The target is the FMN-dependent NADH:quinone oxidoreductase from Bacteroidota, an enzyme that passes electrons from NADH to quinones; the sequence shown may be just one domain of it. The binder is a nanobody, and both chains are numbered sequentially from the first residue shown.

Target sequence: MSKVLIINASPRTDRSISRRLSKHFVESWINKQPTAQIIYRELGKGDIPHVTEAWIAGAFKPAHLRSEEDLEALKISDTLIKELKEADVIVVATPMYNWSVPSSLKAYIDQVIRVNETIQITGIPADPYQGLLQNKSVYLLISRGNSGYSKGEFNAHLNFQSDYLKTVFHIMGIDDVQELLFEGIEFDRDTVETRLEAIRRTLDHLITSKS

Starting nanobody: EVQLLESGGGLVQAGDSLRLSCAASGRTSSIFAMGWFRQAPGKEREFVAAIILDLDLEYYADSVKGRFTISRDNAKNTVYLQMNSLKPEDTAIYYCAANTTGVLTNPGDPDDFDYWGQGTQVTVSS

Here is the predicted structure of the unmutated complex.
């Protein structure tokens, strides 16, 4: 029985293409694995706190030395990390915001990159991190208003999202990261529904080939 | 704070239909999911149906699939439970529930819902 963590980051509650991709993913996954456990983590509601001085003080302290204040500062981070550790499949559905990620997704990433929980410091300057997550797959379901952000394309120099997200998961130890892009929403509106149906079929194929 | 108000319960005969409503007020923008649970006398509270609002994903207990439909009205922050082909076994107090945490591990688990209505009685006579 697989555990699937669904992370939705769009600040929009309706008309969100990335949420429609997330819905298609869940439907396709359950059709193939009816006993799968789906765990939802909604970021667009604004619940993820920013990293603070208190958080830093607690996070870099050895666990047995943490005060009650340190534990309170880390409480949400610990919850998010537990969800991530327990998941076999991680789905991040997000729009591109300001050529990167929505602020809530950045806050989520800041909360889950923790020394001795998701990464370990090696002390080797040329190879400074060892990821602690294992046996996980990541699907990045990405929506973008404009297009041309792939390498060699006309907006490639503005893409601070794709390599960032792949690097984040790689540093935590996850190399099985697949990106599914839905670009050009603002300039190809007449074809959005047809293209969403084609993407649904691509998701069905990807999920079938991996199980 | 979120407040939930159920309506639409009552006495009906087997085979009839009934529509329950749950109106949410307060901090309704924080609501991630809404659901219906029911409790018959002497039994544990059981899952009926849930909807993840922003995804329009619906979940149903096996005992009600094909007979009950959950739906929503975005403009009014209201969810409905359309109950068709009612049976005496459907007799219970029906509770509306909301998840505002944005974390839903199991829509059938009442512990995943942090706000609850007072309930509305549905009685199905044979």

Nothing here was measured: the structures are modelled, and every verdict on binding comes from a model's own estimate of the interface.

In the starting pose, all three CDR loops touch the target. CDR3 lies along a target strand: binder Gly102 and Leu104 make backbone-to-backbone hydrogen bonds with target Glu42 and Tyr40, Leu104 also rests its side chain on Tyr40, Val103 covers Arg41, and Thr105 sits against Ile39. CDR2 reaches a helix and a loop. Its Leu55 touches Arg19 and Tyr40, Leu57 lies among Lys23, Val26 and Glu27, Ile52 meets Tyr40, Tyr59 hydrogen-bonds to Tyr40, and Asp54 forms a salt bridge with Lys45. In CDR1, Phe32 lies against Tyr40 and Glu42, while the backbone of Ser29 hydrogen-bonds to Lys45. This is the first baseline, and each substitution below is made on the best design so far.

## Design 1: Leu104Phe

The Leu104Phe form of the binder is predicted to grip the target far less tightly, so the baseline stays as it is. Leu104 is the CDR3 residue that both pairs with the backbone of target Tyr40 and lays its side chain on that residue. With Phe there, the model can't settle on a trustworthy pose, so there are no new contacts to read. My inference is that the wider, rigid ring doesn't fit the space that Leu fills.

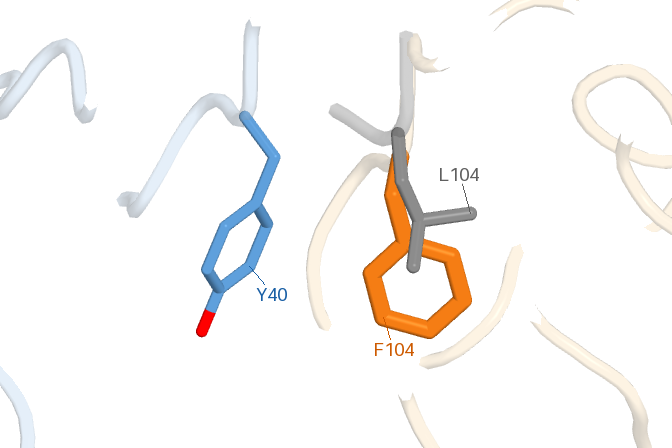
Close-up of Leu104Phe laid onto the earlier design's pose, with the old side chain in gray, the new one in orange and target Tyr40 in blue. The close-ups each come from a single predicted structure, whose polar contacts are dashed; the discussion ignores those that don't recur across predictions.

## Design 2: Leu104Trp

So, the Leu104Trp variant versus the baseline: the variant is predicted to bind much weaker, and it is dropped. The position is the same, with the same backbone hydrogen bond and side-chain contact at target Tyr40 at stake. Trp is bulkier still than Phe, and again the model offers no placement worth trusting. Excess size is the likely problem, though without a reliable pose that remains an inference.

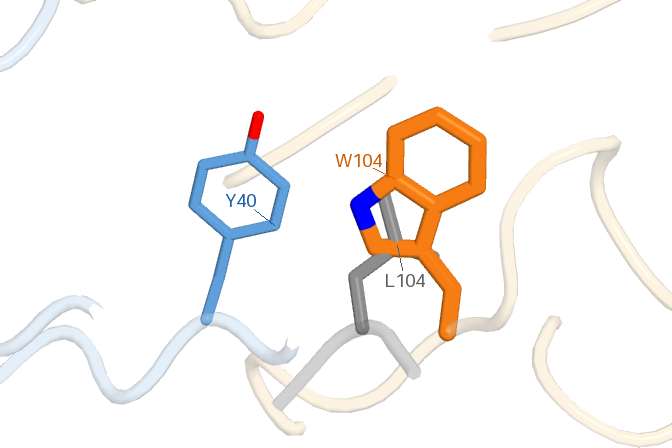
Close-up of Leu104Trp laid onto the earlier design's pose, with target Tyr40 drawn.

## Design 3: Gly102Pro

Carrying Gly102Pro, the binder is expected to bind far worse than the baseline, which therefore carries on unchanged. Gly102 sits in CDR3, two residues before Leu104, and its whole recorded contribution is a backbone-to-backbone hydrogen bond with target Glu42. The variant's own pose is too uncertain to say what becomes of that bond. Pro is rigid and has no backbone N-H, so it plausibly disturbs a stretch that works through its backbone.

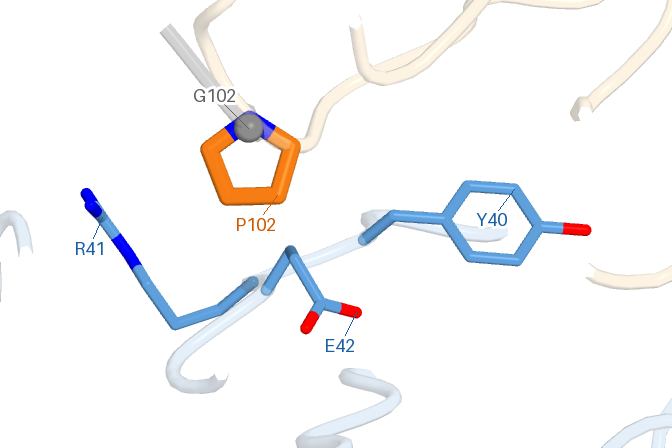
Close-up of Gly102Pro laid onto the earlier design's pose, with target Tyr40, Arg41 and Glu42 drawn.

## Design 4: Val103Asn

By the model's reckoning, the Val103Asn variant is a far weaker binder than the baseline, and the substitution isn't kept. Val103 lies between the two backbone-pairing residues of CDR3, and its side chain covers target Arg41. Asn is similar in size but polar, and no dependable pose comes back for it. Perhaps a greasy side chain suits the carbon-rich length of Arg41 better than an amide does.

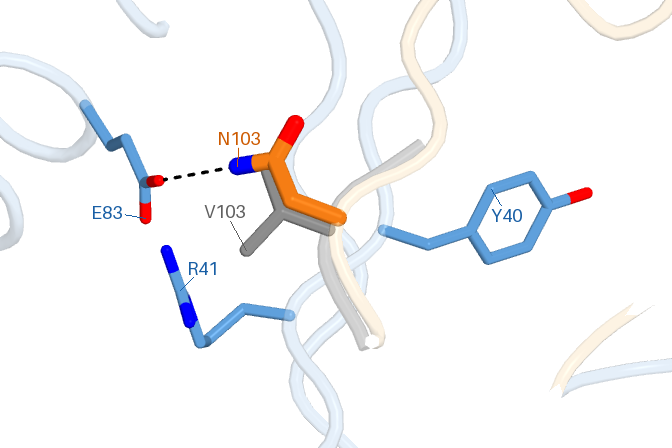
Close-up of Val103Asn, with target Tyr40, Arg41 and Glu83 drawn.

## Design 5: Ser29Asn

The Ser29Asn mutation is predicted to compromise affinity for the target, plainly though less severely than a collapse, and the baseline is kept. Ser29 is in CDR1, where its backbone, not its side chain, hydrogen-bonds to target Lys45. Asn could in principle make the same backbone bond, but the model isn't sure where this variant sits. The contacts don't explain the drop.

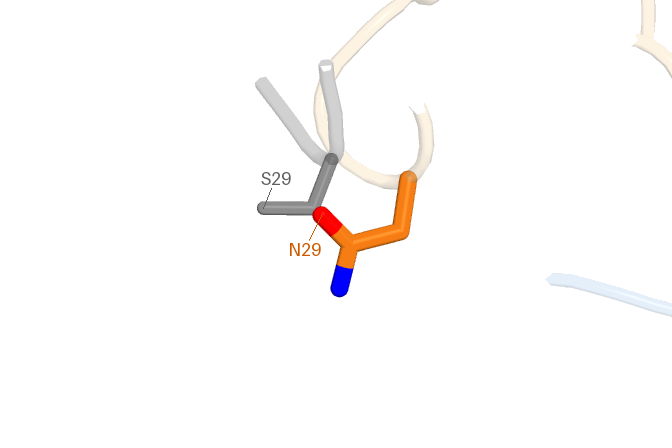
Close-up of Ser29Asn, with no target residue near enough to be drawn.

## Design 6: Thr105Arg

The Thr105Arg form of the binder is predicted to grip the target far more tightly, and it becomes the new baseline. Thr105, near the end of the CDR3 contact stretch, only rests against target Ile39. Arg105 keeps that contact, adds a backbone hydrogen bond to Gln37, and forms a salt bridge with Glu83 on a target helix. It also comes close to Arg41, a like charge. The likely gain is the long, positive side chain finding an acidic partner that Thr doesn't engage.

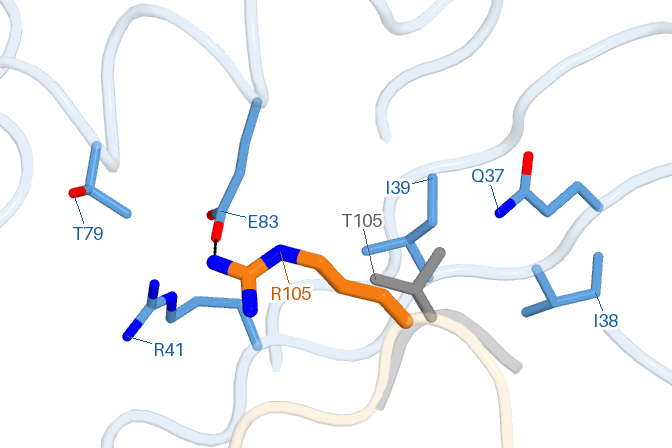
Close-up of Thr105Arg, with target Gln37, Ile38, Ile39, Arg41, Thr79 and Glu83 drawn.

## Design 7: Asp54Ile/Leu55Pro

So, the Asp54Ile/Leu55Pro variant versus the baseline: the variant is predicted to bind much weaker, and neither change is carried forward. Both residues are in CDR2. In the baseline, Asp54 touches target Thr13 and forms a salt bridge with Lys45, while Leu55 lies against Arg19 and Tyr40 and hydrogen-bonds to Lys23 through its backbone. The double variant has no pose to rely on. Losing the acid, losing the leucine and stiffening the loop with Pro could each contribute, and this design can't separate them.

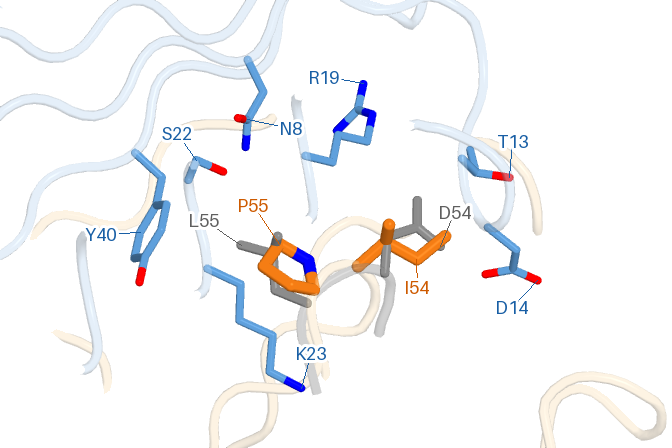
Close-up of Leu55Pro and Asp54Ile, with target Asn8, Thr13, Asp14, Arg19, Ser22, Lys23 and Tyr40 drawn.

## Design 8: Phe32Leu

Carrying Phe32Leu, the binder is expected to bind better than the baseline, so Leu32 is kept alongside Arg105. In CDR1, Phe32 touches target Tyr40, Glu42 and Lys45; the smaller Leu32 keeps only Glu42. Elsewhere, Asp54 now reaches Arg19 and also sits near the like-charged Glu42, the side chain of framework Lys76 hydrogen-bonds to the backbone of Thr13, and Arg105 is no longer crowded by Arg41. The direct contacts shrink, so any benefit presumably comes from these neighbouring shifts.

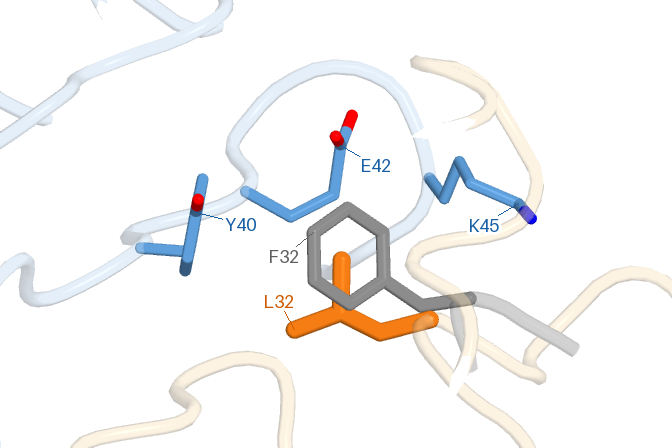
Close-up of Phe32Leu, with target Tyr40, Glu42 and Lys45 drawn.

## Design 9: Leu57Ile/Leu104Ala

By the model's reckoning, the Leu57Ile/Leu104Ala variant is a weaker binder than the baseline, and it is set aside. In CDR2, Ile57 still touches target Lys23, Val26 and Tyr40 but gives up Glu27. In CDR3, Ala104 keeps the backbone hydrogen bond to Tyr40 and loses the side-chain contact. Binder Tyr59 also lets go of Tyr40, although Leu55, Asp56 and Asn106 pick up backbone hydrogen bonds. Ala's small size may leave Tyr40 poorly covered, but the two substitutions came together, so the blame can't be assigned.

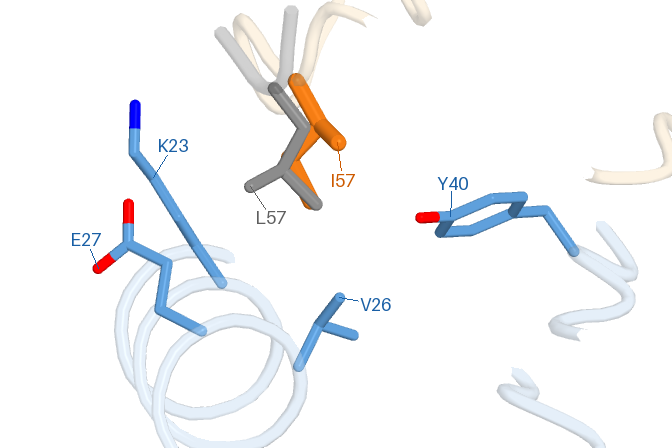
Close-up of Leu57Ile, with target Lys23, Val26, Glu27 and Tyr40 drawn.

## Design 10: Gly102Trp

The Gly102Trp mutation is predicted to compromise affinity for the target severely, and the baseline stands. This is the CDR3 glycine whose backbone pairs with the backbone of target Glu42. Trp puts the largest natural side chain where there was none, and the model finds no pose it can stand behind. Crowding is the simplest inference.

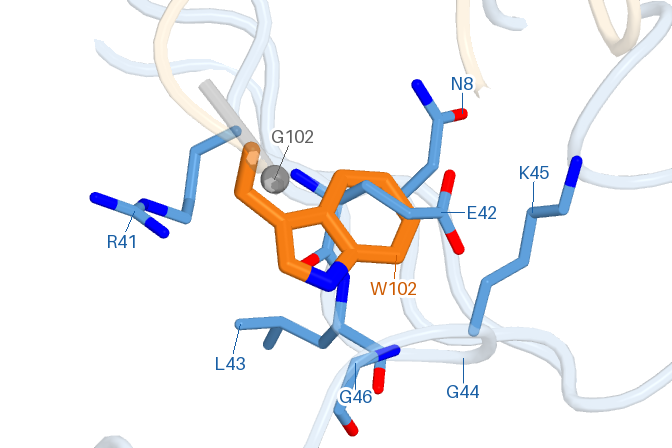
Close-up of Gly102Trp laid onto the earlier design's pose, with target Asn8, Arg41, Glu42, Leu43, Gly44, Lys45 and Gly46 drawn.

## Design 11: Asp54Thr

The Asp54Thr form of the binder is predicted to grip the target about as tightly as the baseline, which is kept. Asp54, in CDR2, touches target Thr13 and Arg19 and forms a salt bridge with Lys45, but also sits near acidic Glu42. Thr54 keeps only the Thr13 contact. Binder Ile31 loses its backbone bond to Lys45, and Lys76 loses its links to Thr13 and Asp14, while Asp56 gains a backbone hydrogen bond to Lys23. Perhaps losing the salt bridge is offset by no longer holding an acid beside Glu42.

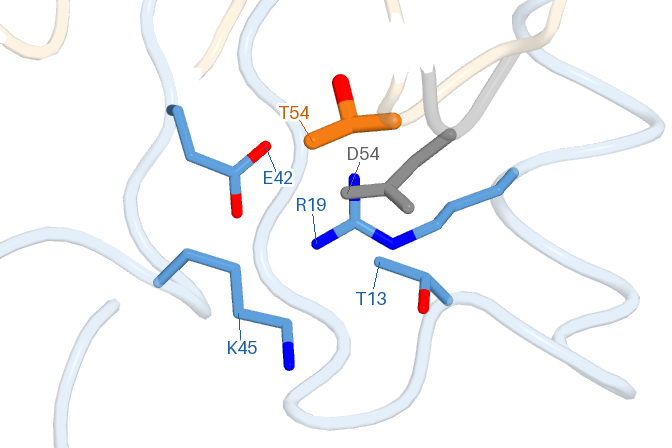
Close-up of Asp54Thr, with target Thr13, Arg19, Glu42 and Lys45 drawn.

## Design 12: Ile52Asp/Leu104Phe

So, the Ile52Asp/Leu104Phe variant versus the baseline: the variant is predicted to bind much weaker, and both changes are discarded. Ile52 in CDR2 and Leu104 in CDR3 both lie against target Tyr40. The variant's pose is unreliable. Phe104 did just as badly alone on the starting design, so it may account for much of this; whether Asp52, a charge in place of a greasy contact, does harm of its own remains open.

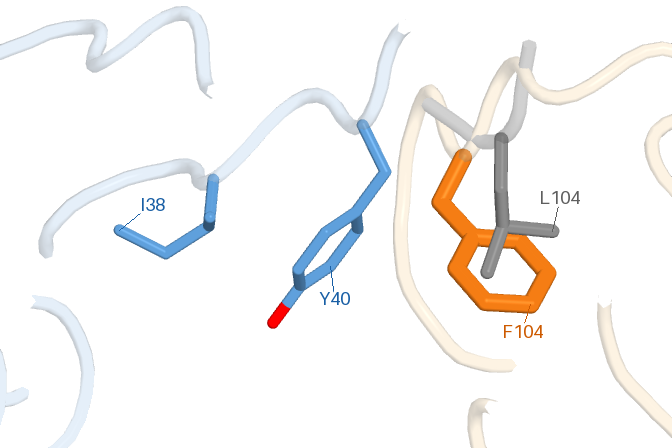
Close-up of Leu104Phe laid onto the earlier design's pose, with target Ile38 and Tyr40 drawn.

## Design 13: Leu104Met

Carrying Leu104Met, the binder is expected to bind about like the baseline, which isn't replaced. Met104 keeps the backbone pairing with target Tyr40, though its side chain no longer rests there. Binder Leu32 and Asp54 move onto Tyr40 instead, with Asp54 giving up Thr13 and Arg19. Met is flexible, unbranched and close to Leu in size, which probably makes it easy to accommodate.

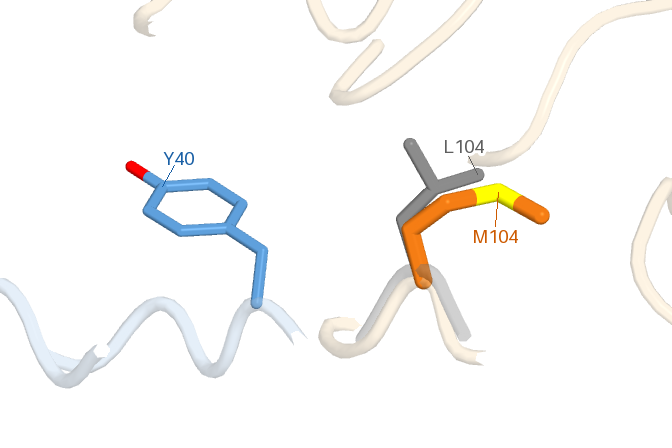
Close-up of Leu104Met, with target Tyr40 drawn.

## Design 14: Asp54Lys

By the model's reckoning, the Asp54Lys variant is a far weaker binder than the baseline, and Asp54 stays. Lys54 still touches target Thr13 and Arg19, and it swaps the salt bridge with Lys45 for one with Glu42. The bonds from Ile31 and Lys76 vanish, but they also vanish with Thr54, at no predicted cost. That points towards the new positive charge beside Arg19 as the likelier trouble.

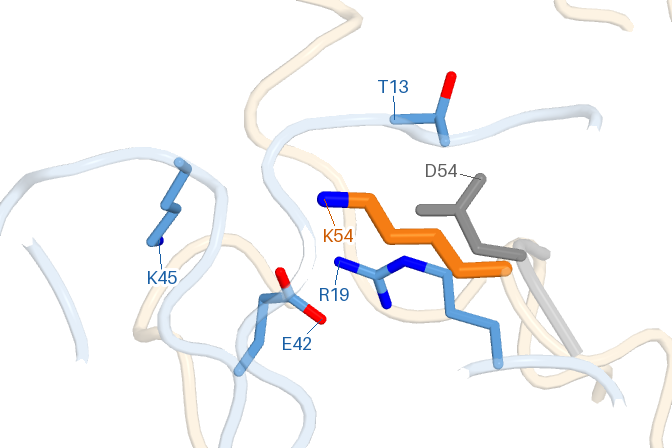
Close-up of Asp54Lys, with target Thr13, Arg19, Glu42 and Lys45 drawn.

## Design 15: Leu104Ile

The Leu104Ile mutation is predicted to spare affinity for the target, leaving it about level with the baseline, which remains in place. Ile104 keeps both the backbone hydrogen bond and the side-chain contact at target Tyr40. Asp54 shifts to Asn8 and Tyr40, leaving Thr13 and Arg19. Ile has the same size and greasiness as Leu, so a near tie is unsurprising.

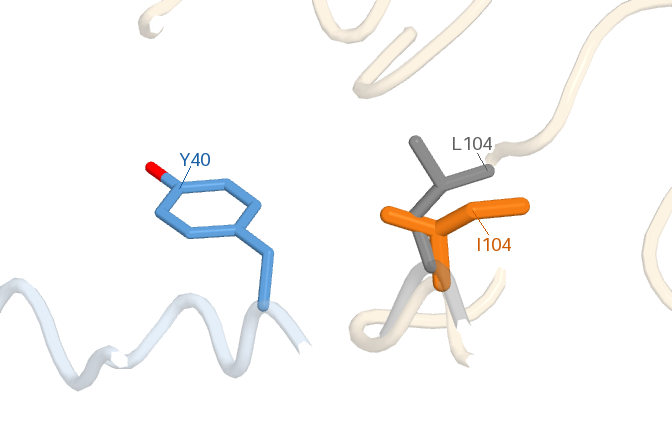
Close-up of Leu104Ile, with target Tyr40 drawn.

## Design 16: Leu57Val/Tyr59His

The Leu57Val/Tyr59His form of the binder is predicted to grip the target more tightly, and it becomes the new baseline. Both residues are in CDR2. Val57 keeps target Lys23 and Val26 while dropping Glu27 and Tyr40; His59 retains both the hydrogen bond and the ring contact with Tyr40. Asp56 gains a backbone hydrogen bond to Lys23, and Arg105 again sits near Arg41. His is still aromatic and polar, which may be why it replaces Tyr so readily, but the gain belongs to the pair.

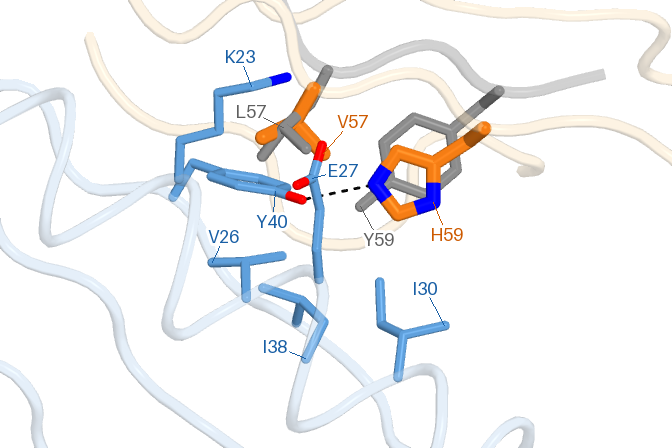
Close-up of Leu57Val and Tyr59His, with target Lys23, Val26, Glu27, Ile30, Ile38 and Tyr40 drawn.

## The best design overall

The last design is the best of the series, predicted to bind far better than the starting nanobody. It carries Phe32Leu, Leu57Val, Tyr59His and Thr105Arg.

Final nanobody: EVQLLESGGGLVQAGDSLRLSCAASGRTSSILAMGWFRQAPGKEREFVAAIILDLDVEHYADSVKGRFTISRDNAKNTVYLQMNSLKPEDTAIYYCAANTTGVLRNPGDPDDFDYWGQGTQVTVSS

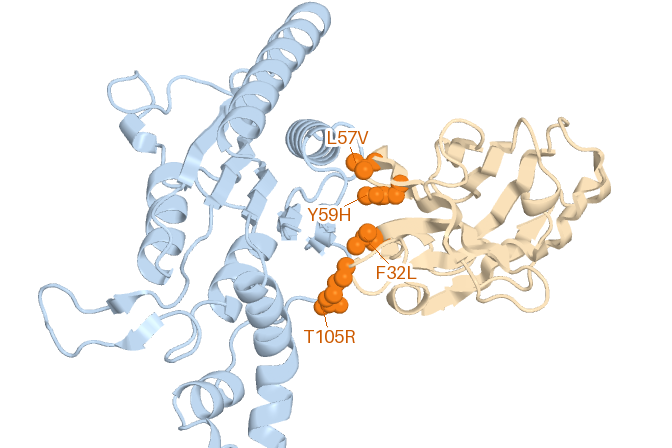
The whole final complex, with the target in pale blue, the binder in pale orange and the side chains that differ from the start as orange spheres.

## What this target wants from a binder

The predictions favor a CDR3 that pairs with the target strand through its backbone. Position 102 favors Gly; both the rigid Pro and the bulky Trp fare very badly. Position 104 favors a medium-sized greasy side chain over target Tyr40: Leu, Ile and Met come out about level, Phe and Trp are far worse, and Ala is doubtful because it was only tried with Ile57. Position 103 favors Val over Asn against Arg41. Position 105 favors Arg, which can reach Glu83.

In CDR2, position 54 tolerates Asp or Thr, but Lys is best avoided near Arg19. Position 57 seems to want a greasy side chain by Lys23 and Val26, and position 59 a polar aromatic one on Tyr40, though Val57 and His59 were only judged together. Keeping Ile52 and Leu55 looks prudent, since their replacements were never tested alone. In CDR1, position 32 favors Leu over Phe, and position 29 favors Ser over Asn, for reasons the contacts don't reveal.